User: What surface does this minibinder cover on its target, an IPT/TIG domain-containing protein from a marine sediment metagenome?

Target: MAYTEITVQSPTIAGVIPTNAAATLSDGNRFINTGREFVMITNNGTVNPVVVTIPTPQTINNLTIQDPTVSVAKDGIIKIIGPFPPSIYNNPVGGTDENEVYVEYDQATDVLISVFRV

Starting binder: SSEEEDAEMFAILFRLFLRFFGAEFGSEEAFREMDSGDMVDVEFSREALEEVLESEEFQEEVIENMGIDEEEAREALRNFAEFLLAAMS

A model of the two together, with the target as the first chain:
Amino acid sequence: MAYTEITVQSPTIAGVIPTNAAATLSDGNRFINTGREFVMITNNGTVNPVVVTIPTPQTINNLTIQDPTVSVAKDGIIKIIGPFPPSIYNNPVGGTDENEVYVEYDQATDVLISVFRV
Amino acid sequence: SSEEEDAEMFAILFRLFLRFFGAEFGSEEAFREMDSGDMVDVEFSREALEEVLESEEFQEEVIENMGIDEEEAREALRNFAEFLLAAMS
């Protein structure tokens, strides 16, 4: 079980060329989250939308929070998703991949992910 | 300018872009929620993204709101657009 880490970019107007990565199904992707981060998902597939799930591992009064899902249409549609309140989305302090957010997909063929902080 | 200032300018451009895009494509509610810190998603086609980034109306909005001279604002916008377009490539 593994989430592949995506490096959070801190873009400036000085013209830094961003990186992106292929979305992964060996559980998904992960990134360090402080509450200022945005995810850009691009679906370059031509057959199906990709359904992105963002786990909410935190609880409120021992009640689970339903994981949001975002559908990204085929044929080059892009979604920018964010921000991610750490109290809801961060993996718990002291646990696996603490202070990171997981991003999961129902399929990842020709799907790109980029993460940046503003 | 410092890296901190350049990052602040990128953040201003990002917010102006989302505000302008939301007004153009009916996502004003998403912009308000995102600005308040709540998670939202905003959808683009590549064509719609390119249209907004190249529009004279958006360019004028950037020039008016960045608080820098016009040539500097246009370069900042060019770098912003290059970032977004490359991030989805």

Advisor: It covers a largely hydrophobic sheet face around target F38, M40, I80 and F116, plus neighboring loops. Binder residues 40 to 44 form a strand paired with target I78 to G82, while the first and last helices lie along the target loop from P11 to N20. Every structure and outcome here is a computed prediction, with no assay behind it.

User: What happens with M34I, V40T and S45I? Binder M34 rests on target F38 and P83, V40 pairs with G82's backbone, and S45 grazes I77 and I78.

Advisor: The calculation strongly disfavors this mutant and finds no reliable placement for it. Without trustworthy contacts, the cause stays open.

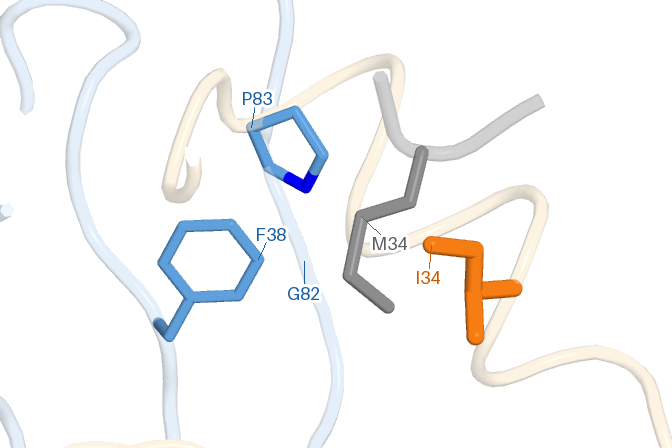
M34I is overlaid on the earlier pose near target F38, G82 and P83, with the old side chain gray, the new orange and target residues blue. Throughout, dashed lines are the polar contacts of just the one model drawn; the text goes by what most predictions agree on, which may be fewer bonds.

User: And M9Y, F14L, F83D and L84I in the helices? Binder M9 touches target I13; F14 meets F38, I80, F116 and V118; F83 meets P11, P18 and F116; L84 skims M40.

Advisor: This mutant is disfavored. Y9 keeps target I13, L14 loses I80 and V118, D83 shifts to V16 and I17, and I84 has no stable partner. Losing two rings and putting a charge near hydrophobic surface probably hurts.

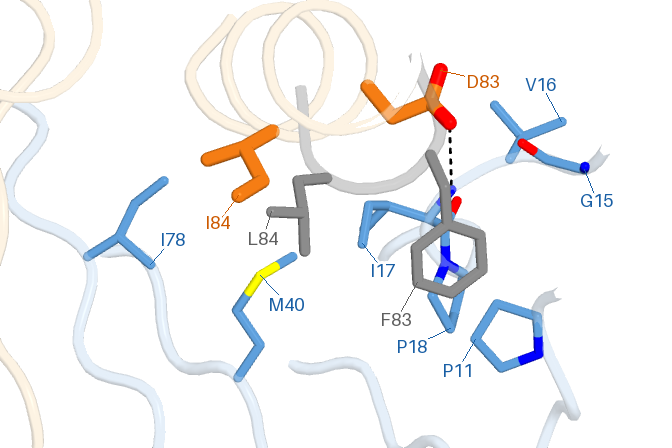
F83D and L84I appear with target V16, I17, P18 and M40.

User: What about D6G, M39S and M88I? Binder D6 contacts target T12 and I13, loop residue M39 spans P68, I81 to F84 and Y89, and M88 touches M40, T42 and I78.

Advisor: The calculation is about indifferent, so the start remains the parent sequence, the one carried forward. G6 keeps a backbone hydrogen bond to target I13, S39 sheds most packing, and I88 retains M40 and I78. New contacts from binder V40 to target F38 and I81 may compensate.

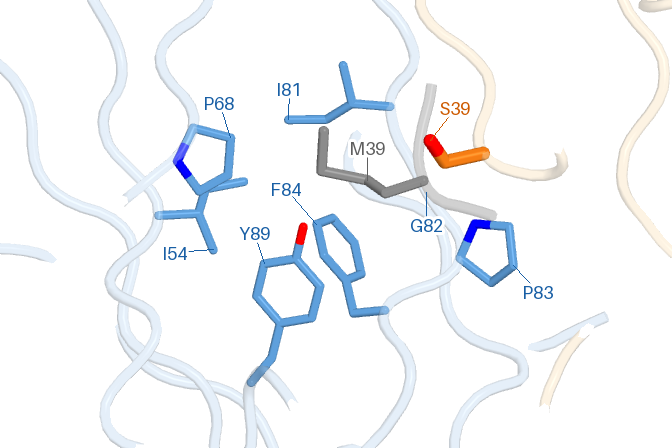
M39S is shown with target P68, I81, P83 and Y89.

User: How do F10Y, A11F, L13I and A76Q fare? Binder F10 meets target P11, T12 and V118, A11 meets V118, and A76 and, faintly, L13 meet I13.

Advisor: They are disfavored. F11 keeps target V118, but Y10 loses it, and binder positions 13 and 76 disengage. The binder's D6 also loses its backbone bond, suggesting a less well seated first helix.

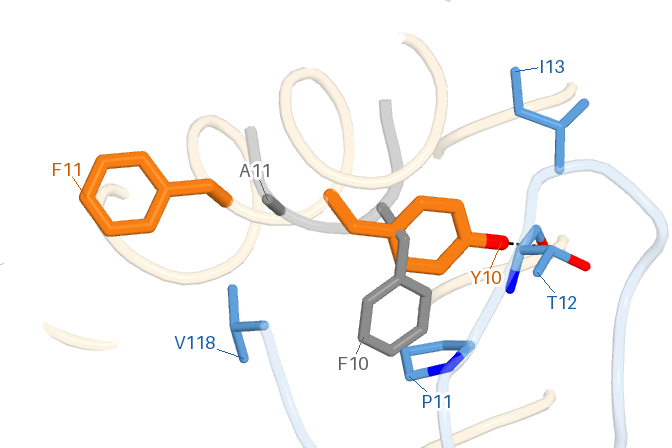
F10Y and A11F appear beside target P11, T12 and V118.

User: And E3Y, A87Q and S89N, near the binder's ends? E3 grazes target T12, A87 touches P18 and bonds to N20 through its backbone, and S89 skims N20 and L112.

Advisor: The calculation favors this mutant, which becomes the parent sequence. Y3 rests against target T12. Q87 keeps the N20 bond, reaches M40 and hydrogen bonds to Q9 and S114, while N89's backbone also bonds to N20. Glutamine's long, amide-tipped side chain plausibly suits this polar rim, though no replacement is isolated.

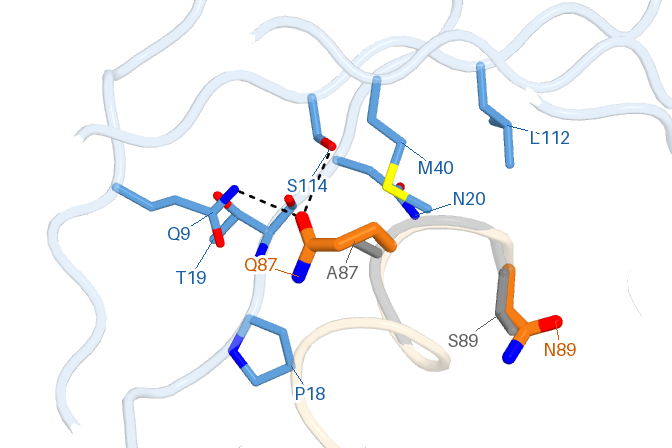
A87Q and S89N are drawn with target Q9, N20, M40 and S114.

User: What of E43V, F44M and L84R? Binder E43 forms a salt bridge with target K79, F44 pairs with I78 and touches I80, and L84 lies near M40.

Advisor: They are heavily disfavored, with no dependable pose. Removing the strand's salt bridge and ring while adding charge near hydrophobic surface could explain it.

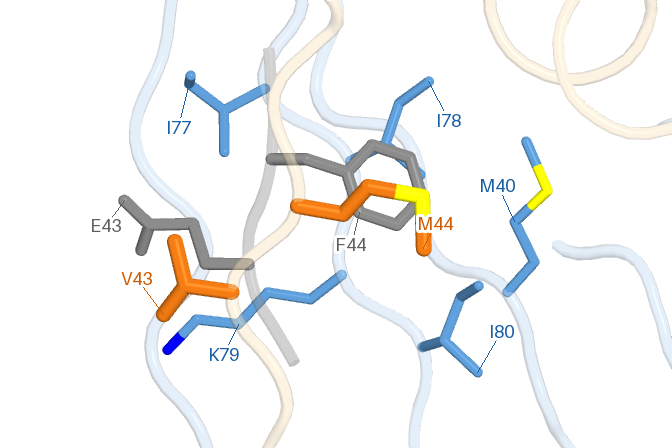
F44M and E43V appear with target I78, K79 and I80.

User: How about G37W, D41T, L84F and A86G? Binder G37 grazes target P83 and P85; D41 touches V70 and I81 and pairs its charge with K79; L84 skims M40; A86 contacts P18 and N20.

Advisor: This mutant is favored, and all four replacements enter the parent sequence. W37 covers target F38 and P83, and binder F84 reaches M40, I80 and F116. T41 keeps V70 and I81 without the salt bridge, G86 loosens its contacts, and binder D35 gains a salt bridge to target R36. The added aromatic packing may outweigh the losses.

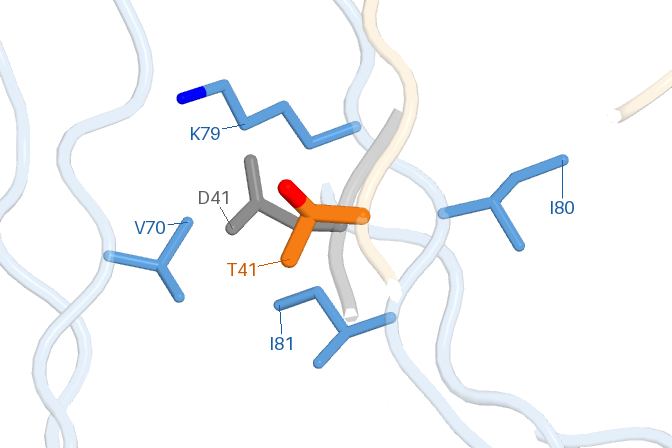
D41T is shown beside target V70, K79 and I81.

User: And Y3R, D6G, W37G and S45T? Binder Y3 touches target T12, D6 touches T12 and I13, W37 covers F38 and P83, and S45 skims G76 to I78.

Advisor: The calculation disfavors them. R3, G37 and T45 make only glancing contact, G6 keeps just its backbone bond, and the salt bridge to target R36 disappears. Lost packing is a likely cause.

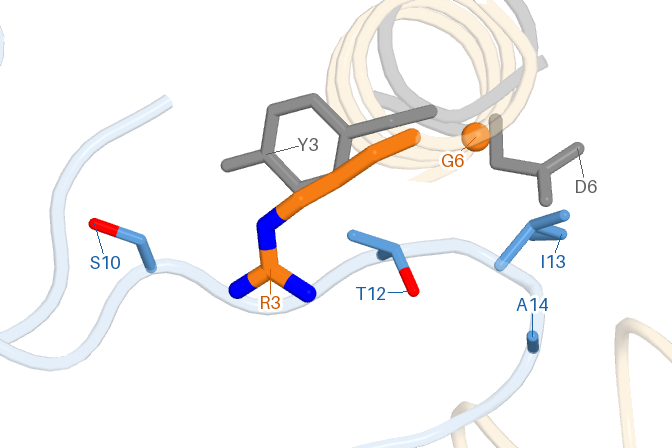
D6G and Y3R appear with target S10, T12 and I13.

User: What about D6G, M39S and E61D? Binder D6 sits on target T12 and I13, M39 now meets target P68, I81, G82 and F84, and E61 has no lasting contact.

Advisor: This combination is disfavored. G6 retains its backbone bond and D61 stays unengaged. S39 touches target G82 and hydrogen bonds to P83's backbone, but serine probably cannot replace methionine's hydrophobic reach in this parent sequence, where binder T41 also loses target V70 and I81.

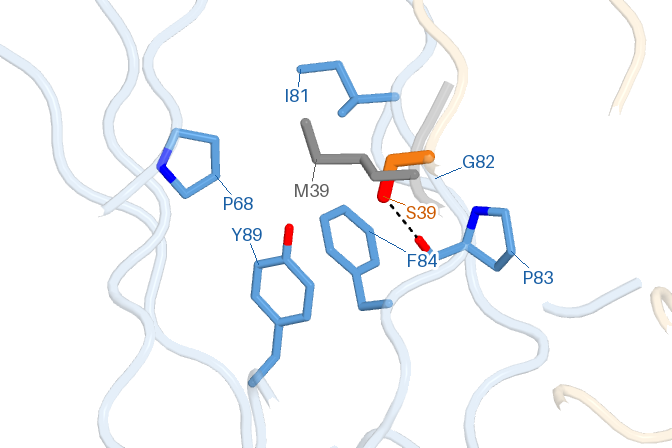
M39S is drawn with target P68, G82, P83 and F84.

User: How do D6R, D38Y and F44I compare? Binder D6 contacts target T12 and I13, D38 grazes the P83 loop, and F44 lies against I78 and I80.

Advisor: They are strongly disfavored. R6 adds target A14 and Y38 stays peripheral. I44 keeps its backbone bond but loses its packing, and binder W37 leaves target F38 and P83. Strand pairing alone seems insufficient.

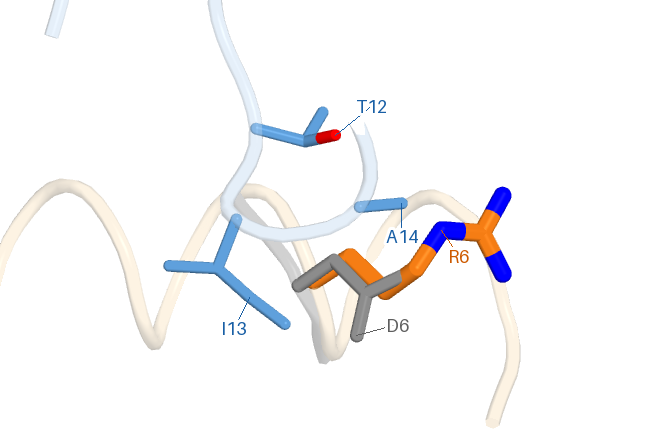
D6R appears beside target T12, I13 and A14.

User: And D6G, M39S, E57S and M88I? Binder D6 and M39 meet the target's I13 loop and I81 region, E57 is unengaged, and M88 touches M40 and I78, its backbone bonding to N44.

Advisor: The calculation disfavors this set. G6 and I88 keep their backbone bonds, S39 hardly makes contact, S57 remains unengaged, and I88 trades target M40 for T42. Shorter side chains may leave hydrophobic surface uncovered.

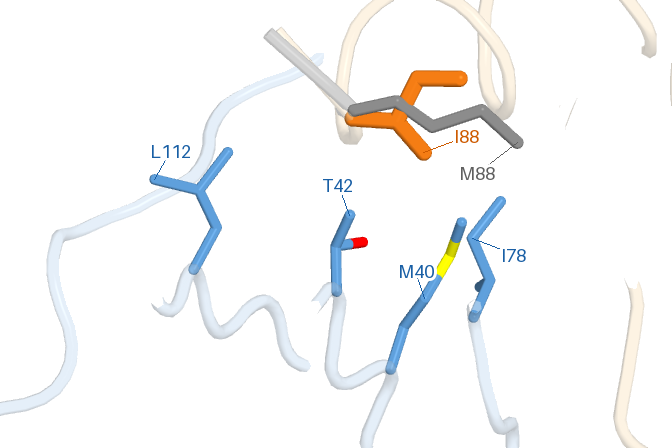
M88I is shown with target M40, T42 and I78.

User: What of V42N, R46Q and F84W? Binder V42 pairs with target I80, R46 skims G76 and I78, and F84 meets M40, I80 and F116.

Advisor: The mutant is sharply disfavored, which the contacts hardly explain. N42 keeps the pairing, Q46 stays marginal, and W84 has the same partners, although binder F83 loses target P18. A polar strand residue or an oversized ring might be responsible.

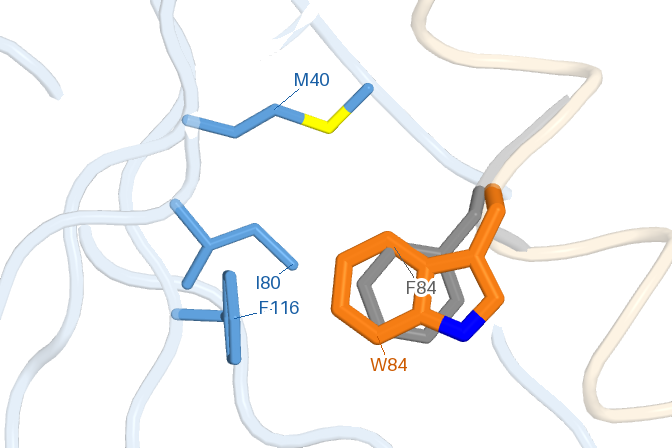
F84W appears among target M40, I80 and F116.

User: Suppose D6G, M39S and M88I come with N65E? Binder N65 lacks stable contact, while D6, M39 and M88 sit around target I13, I81 and M40, respectively.

Advisor: That is strongly disfavored. G6 keeps its backbone bond, S39 bonds to target P83, I88 exchanges M40 for T42 and loses the N44 bond, and E65 stays unengaged. Binder M34 and D35 also lose their partners, which may contribute. The contacts do not fully explain why the shared trio fares so differently across mutants.

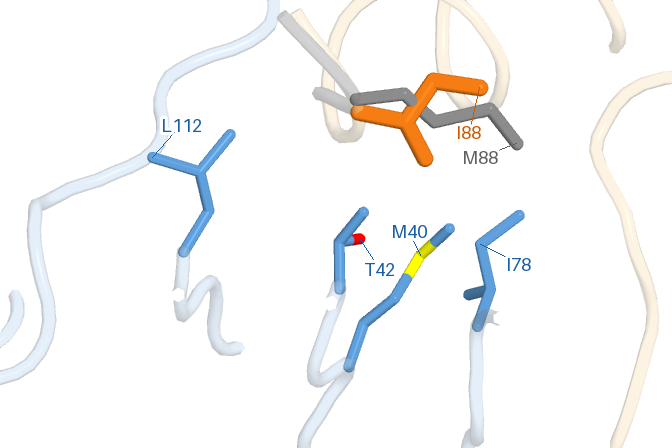
M88I is drawn beside target M40, T42, I78 and L112.

User: How about Y3L, A7K, L13Y and M39Y? Binder Y3 touches target T12, A7 grazes P11 and T12, L13 is unengaged, and M39 lies among P68, I81, G82 and F84.

Advisor: The calculation heavily disfavors it and cannot place the binder with confidence. Crowding by the new tyrosines is possible, but only a guess.

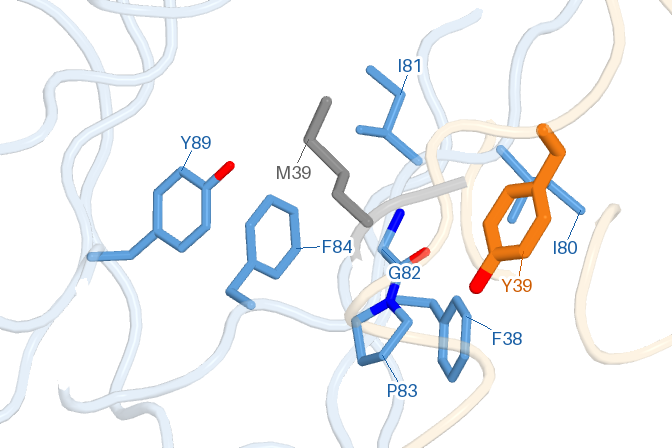
M39Y is overlaid on the earlier pose near target I81, G82 and F84.

User: And F14V, W37S and F84H? Binder F14 meets target F38, I80, F116 and V118, W37 covers F38 and P83, and F84 meets M40, I80 and F116.

Advisor: These are strongly disfavored. V14 retains only target F116 and V118, while S37 and H84 scarcely engage. Smaller or more polar side chains probably cover the hydrophobic face poorly.

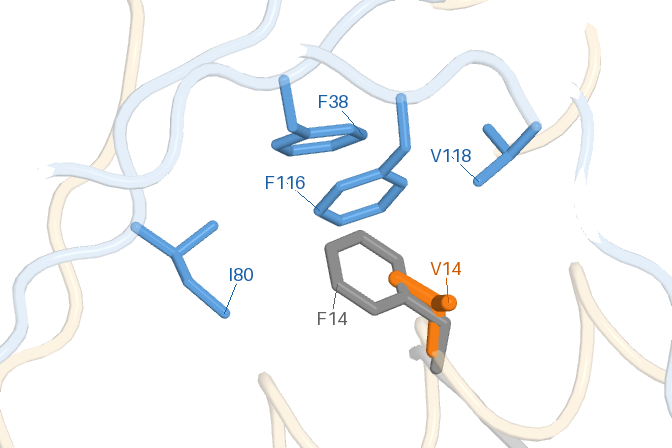
F14V appears with target F38, I80, F116 and V118.

User: What about Y3E, N79V and Q87L? Binder Y3 touches target T12, N79 hydrogen bonds to I13's backbone, and Q87 bonds to Q9, S114 and N20.

Advisor: The result is roughly level, and the parent sequence stays. E3 only grazes target T12, V79 leans on I13, and L87 contacts P18, T19, M40 and S114 while keeping the N20 bond. Nonpolar packing may offset the lost hydrogen bonds, so none of the three old side chains looks indispensable.

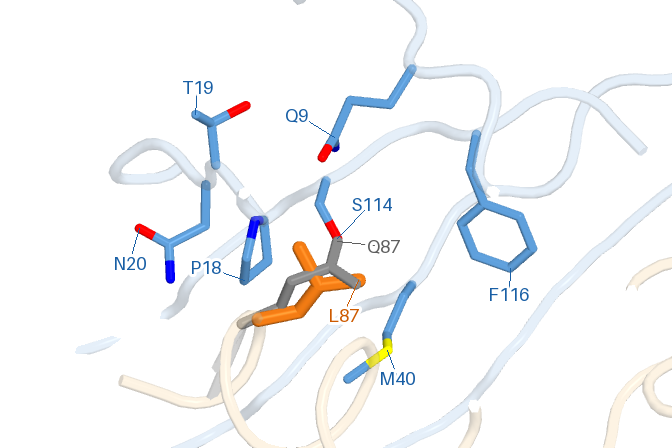
Q87L is shown with target Q9, P18, N20, M40 and S114.

User: How do F14L, F83V and M88Y fare? Binder F14 touches target F38, I80, F116 and V118; F83 spans Q9, P11, V16, P18 and F116; M88 meets M40 and I78.

Advisor: The calculation disfavors them. L14 loses target I80, V83 makes only faint contacts, and Y88 keeps I78 but leaves M40, bonding to G76's backbone. That bond apparently cannot repay the lost packing.

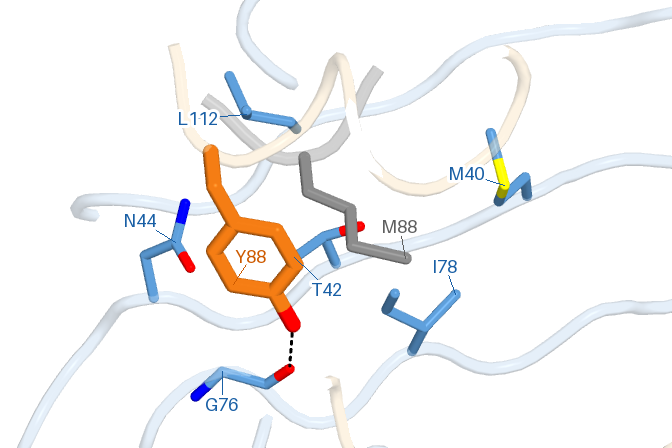
M88Y appears beside target M40, G76 and I78.

User: And F10I, W37Y, E82I and F83V? Binder F10 touches target P11 and T12, W37 covers F38 and P83, E82 grazes P18, and F83 links the P11 loop to F116.

Advisor: This mutant is strongly disfavored. I10 adds target I13 and I82 gains G15 and I17, but Y37 merely skims P85 and V83 keeps only P11. Binder D6 also loses its backbone bond. Gains at the rim seem not to replace the large rings' contacts.

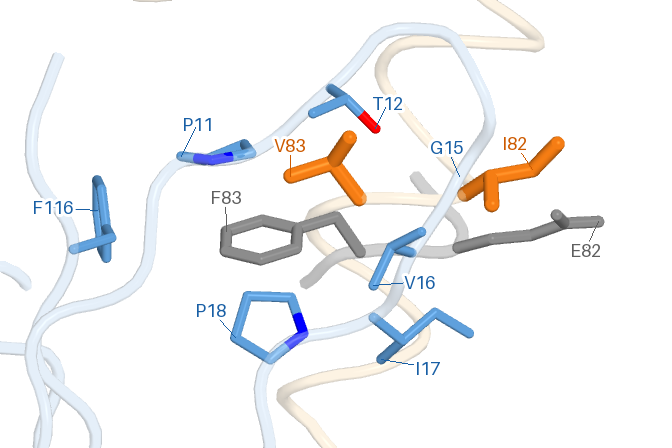
F83V and E82I are drawn with target P11, G15, I17 and F116.

User: What of M34L, A76Q and M88I? Binder M34 touches target F38 and V118, A76 grazes I13, and M88 meets M40 and I78.

Advisor: They are disfavored. L34 adds target R36, Q76 settles against I13, and I88 swaps M40 for T42. Losing M40 may matter, since isoleucine keeps it in the one neutral mutant carrying M88I, but that replacement never appears alone.

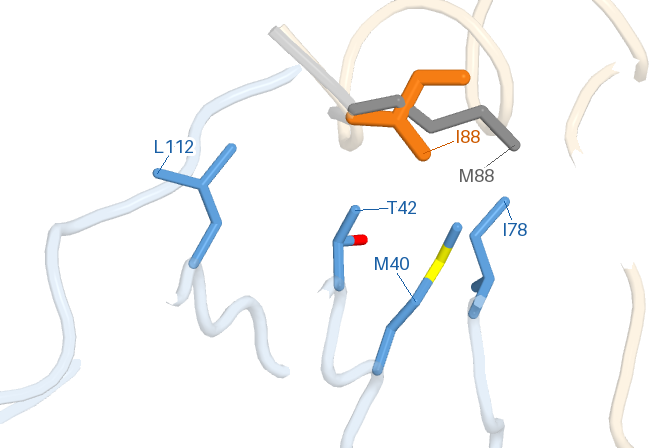
M88I appears with target M40, T42 and I78.

User: Which design comes out best overall?

Advisor: The calculation strongly favors the one carrying E3Y, G37W, D41T, L84F, A86G, A87Q and S89N over the start, and predicts its interface with confidence.

Its sequence: SSYEEDAEMFAILFRLFLRFFGAEFGSEEAFREMDSWDMVTVEFSREALEEVLESEEFQEEVIENMGIDEEEAREALRNFAEFFLGQMN

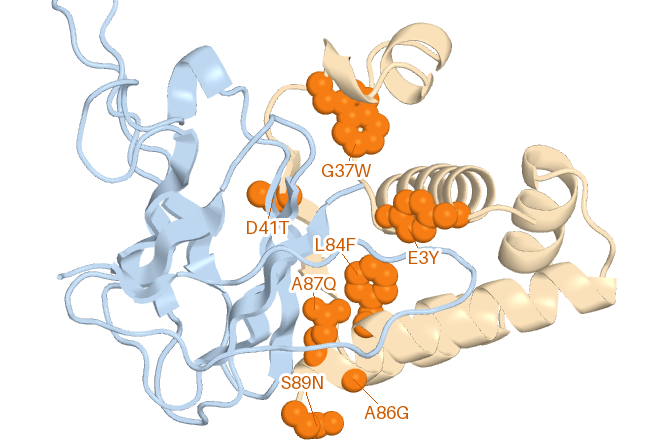
The whole complex shows the target in pale blue and the binder in pale orange, with side chains that differ from the start as orange spheres.

User: So what does this target want from a binder?

Advisor: The predictions favor broad hydrophobic coverage beside a paired strand, though grouped replacements make each position's role an inference. Binder phenylalanines 14, 44, 83 and 84 cover the target face around F38, M40, I78, I80 and F116, and binder W37 extends that cover to P83. Flexible methionines suit binder positions 34, 39 and 88. Binder residues 40, 42 and 44 supply backbone bonds to target G82, I80 and I78.

At the rim, the favored design has salt bridges from binder D35 and E43 to target R36 and K79, and backbone bonds from binder D6 to target I13 and from positions 87 and 89 to target N20. Position 87 appears to accept glutamine or leucine.

The predictions disfavor mutants that shrink the central rings, put arginine, histidine or tryptophan at binder position 84, or make the strand's valines polar. They also go against shortening binder D6 and M39 together in the best design, even though a mutant containing that pair is neutral at the start.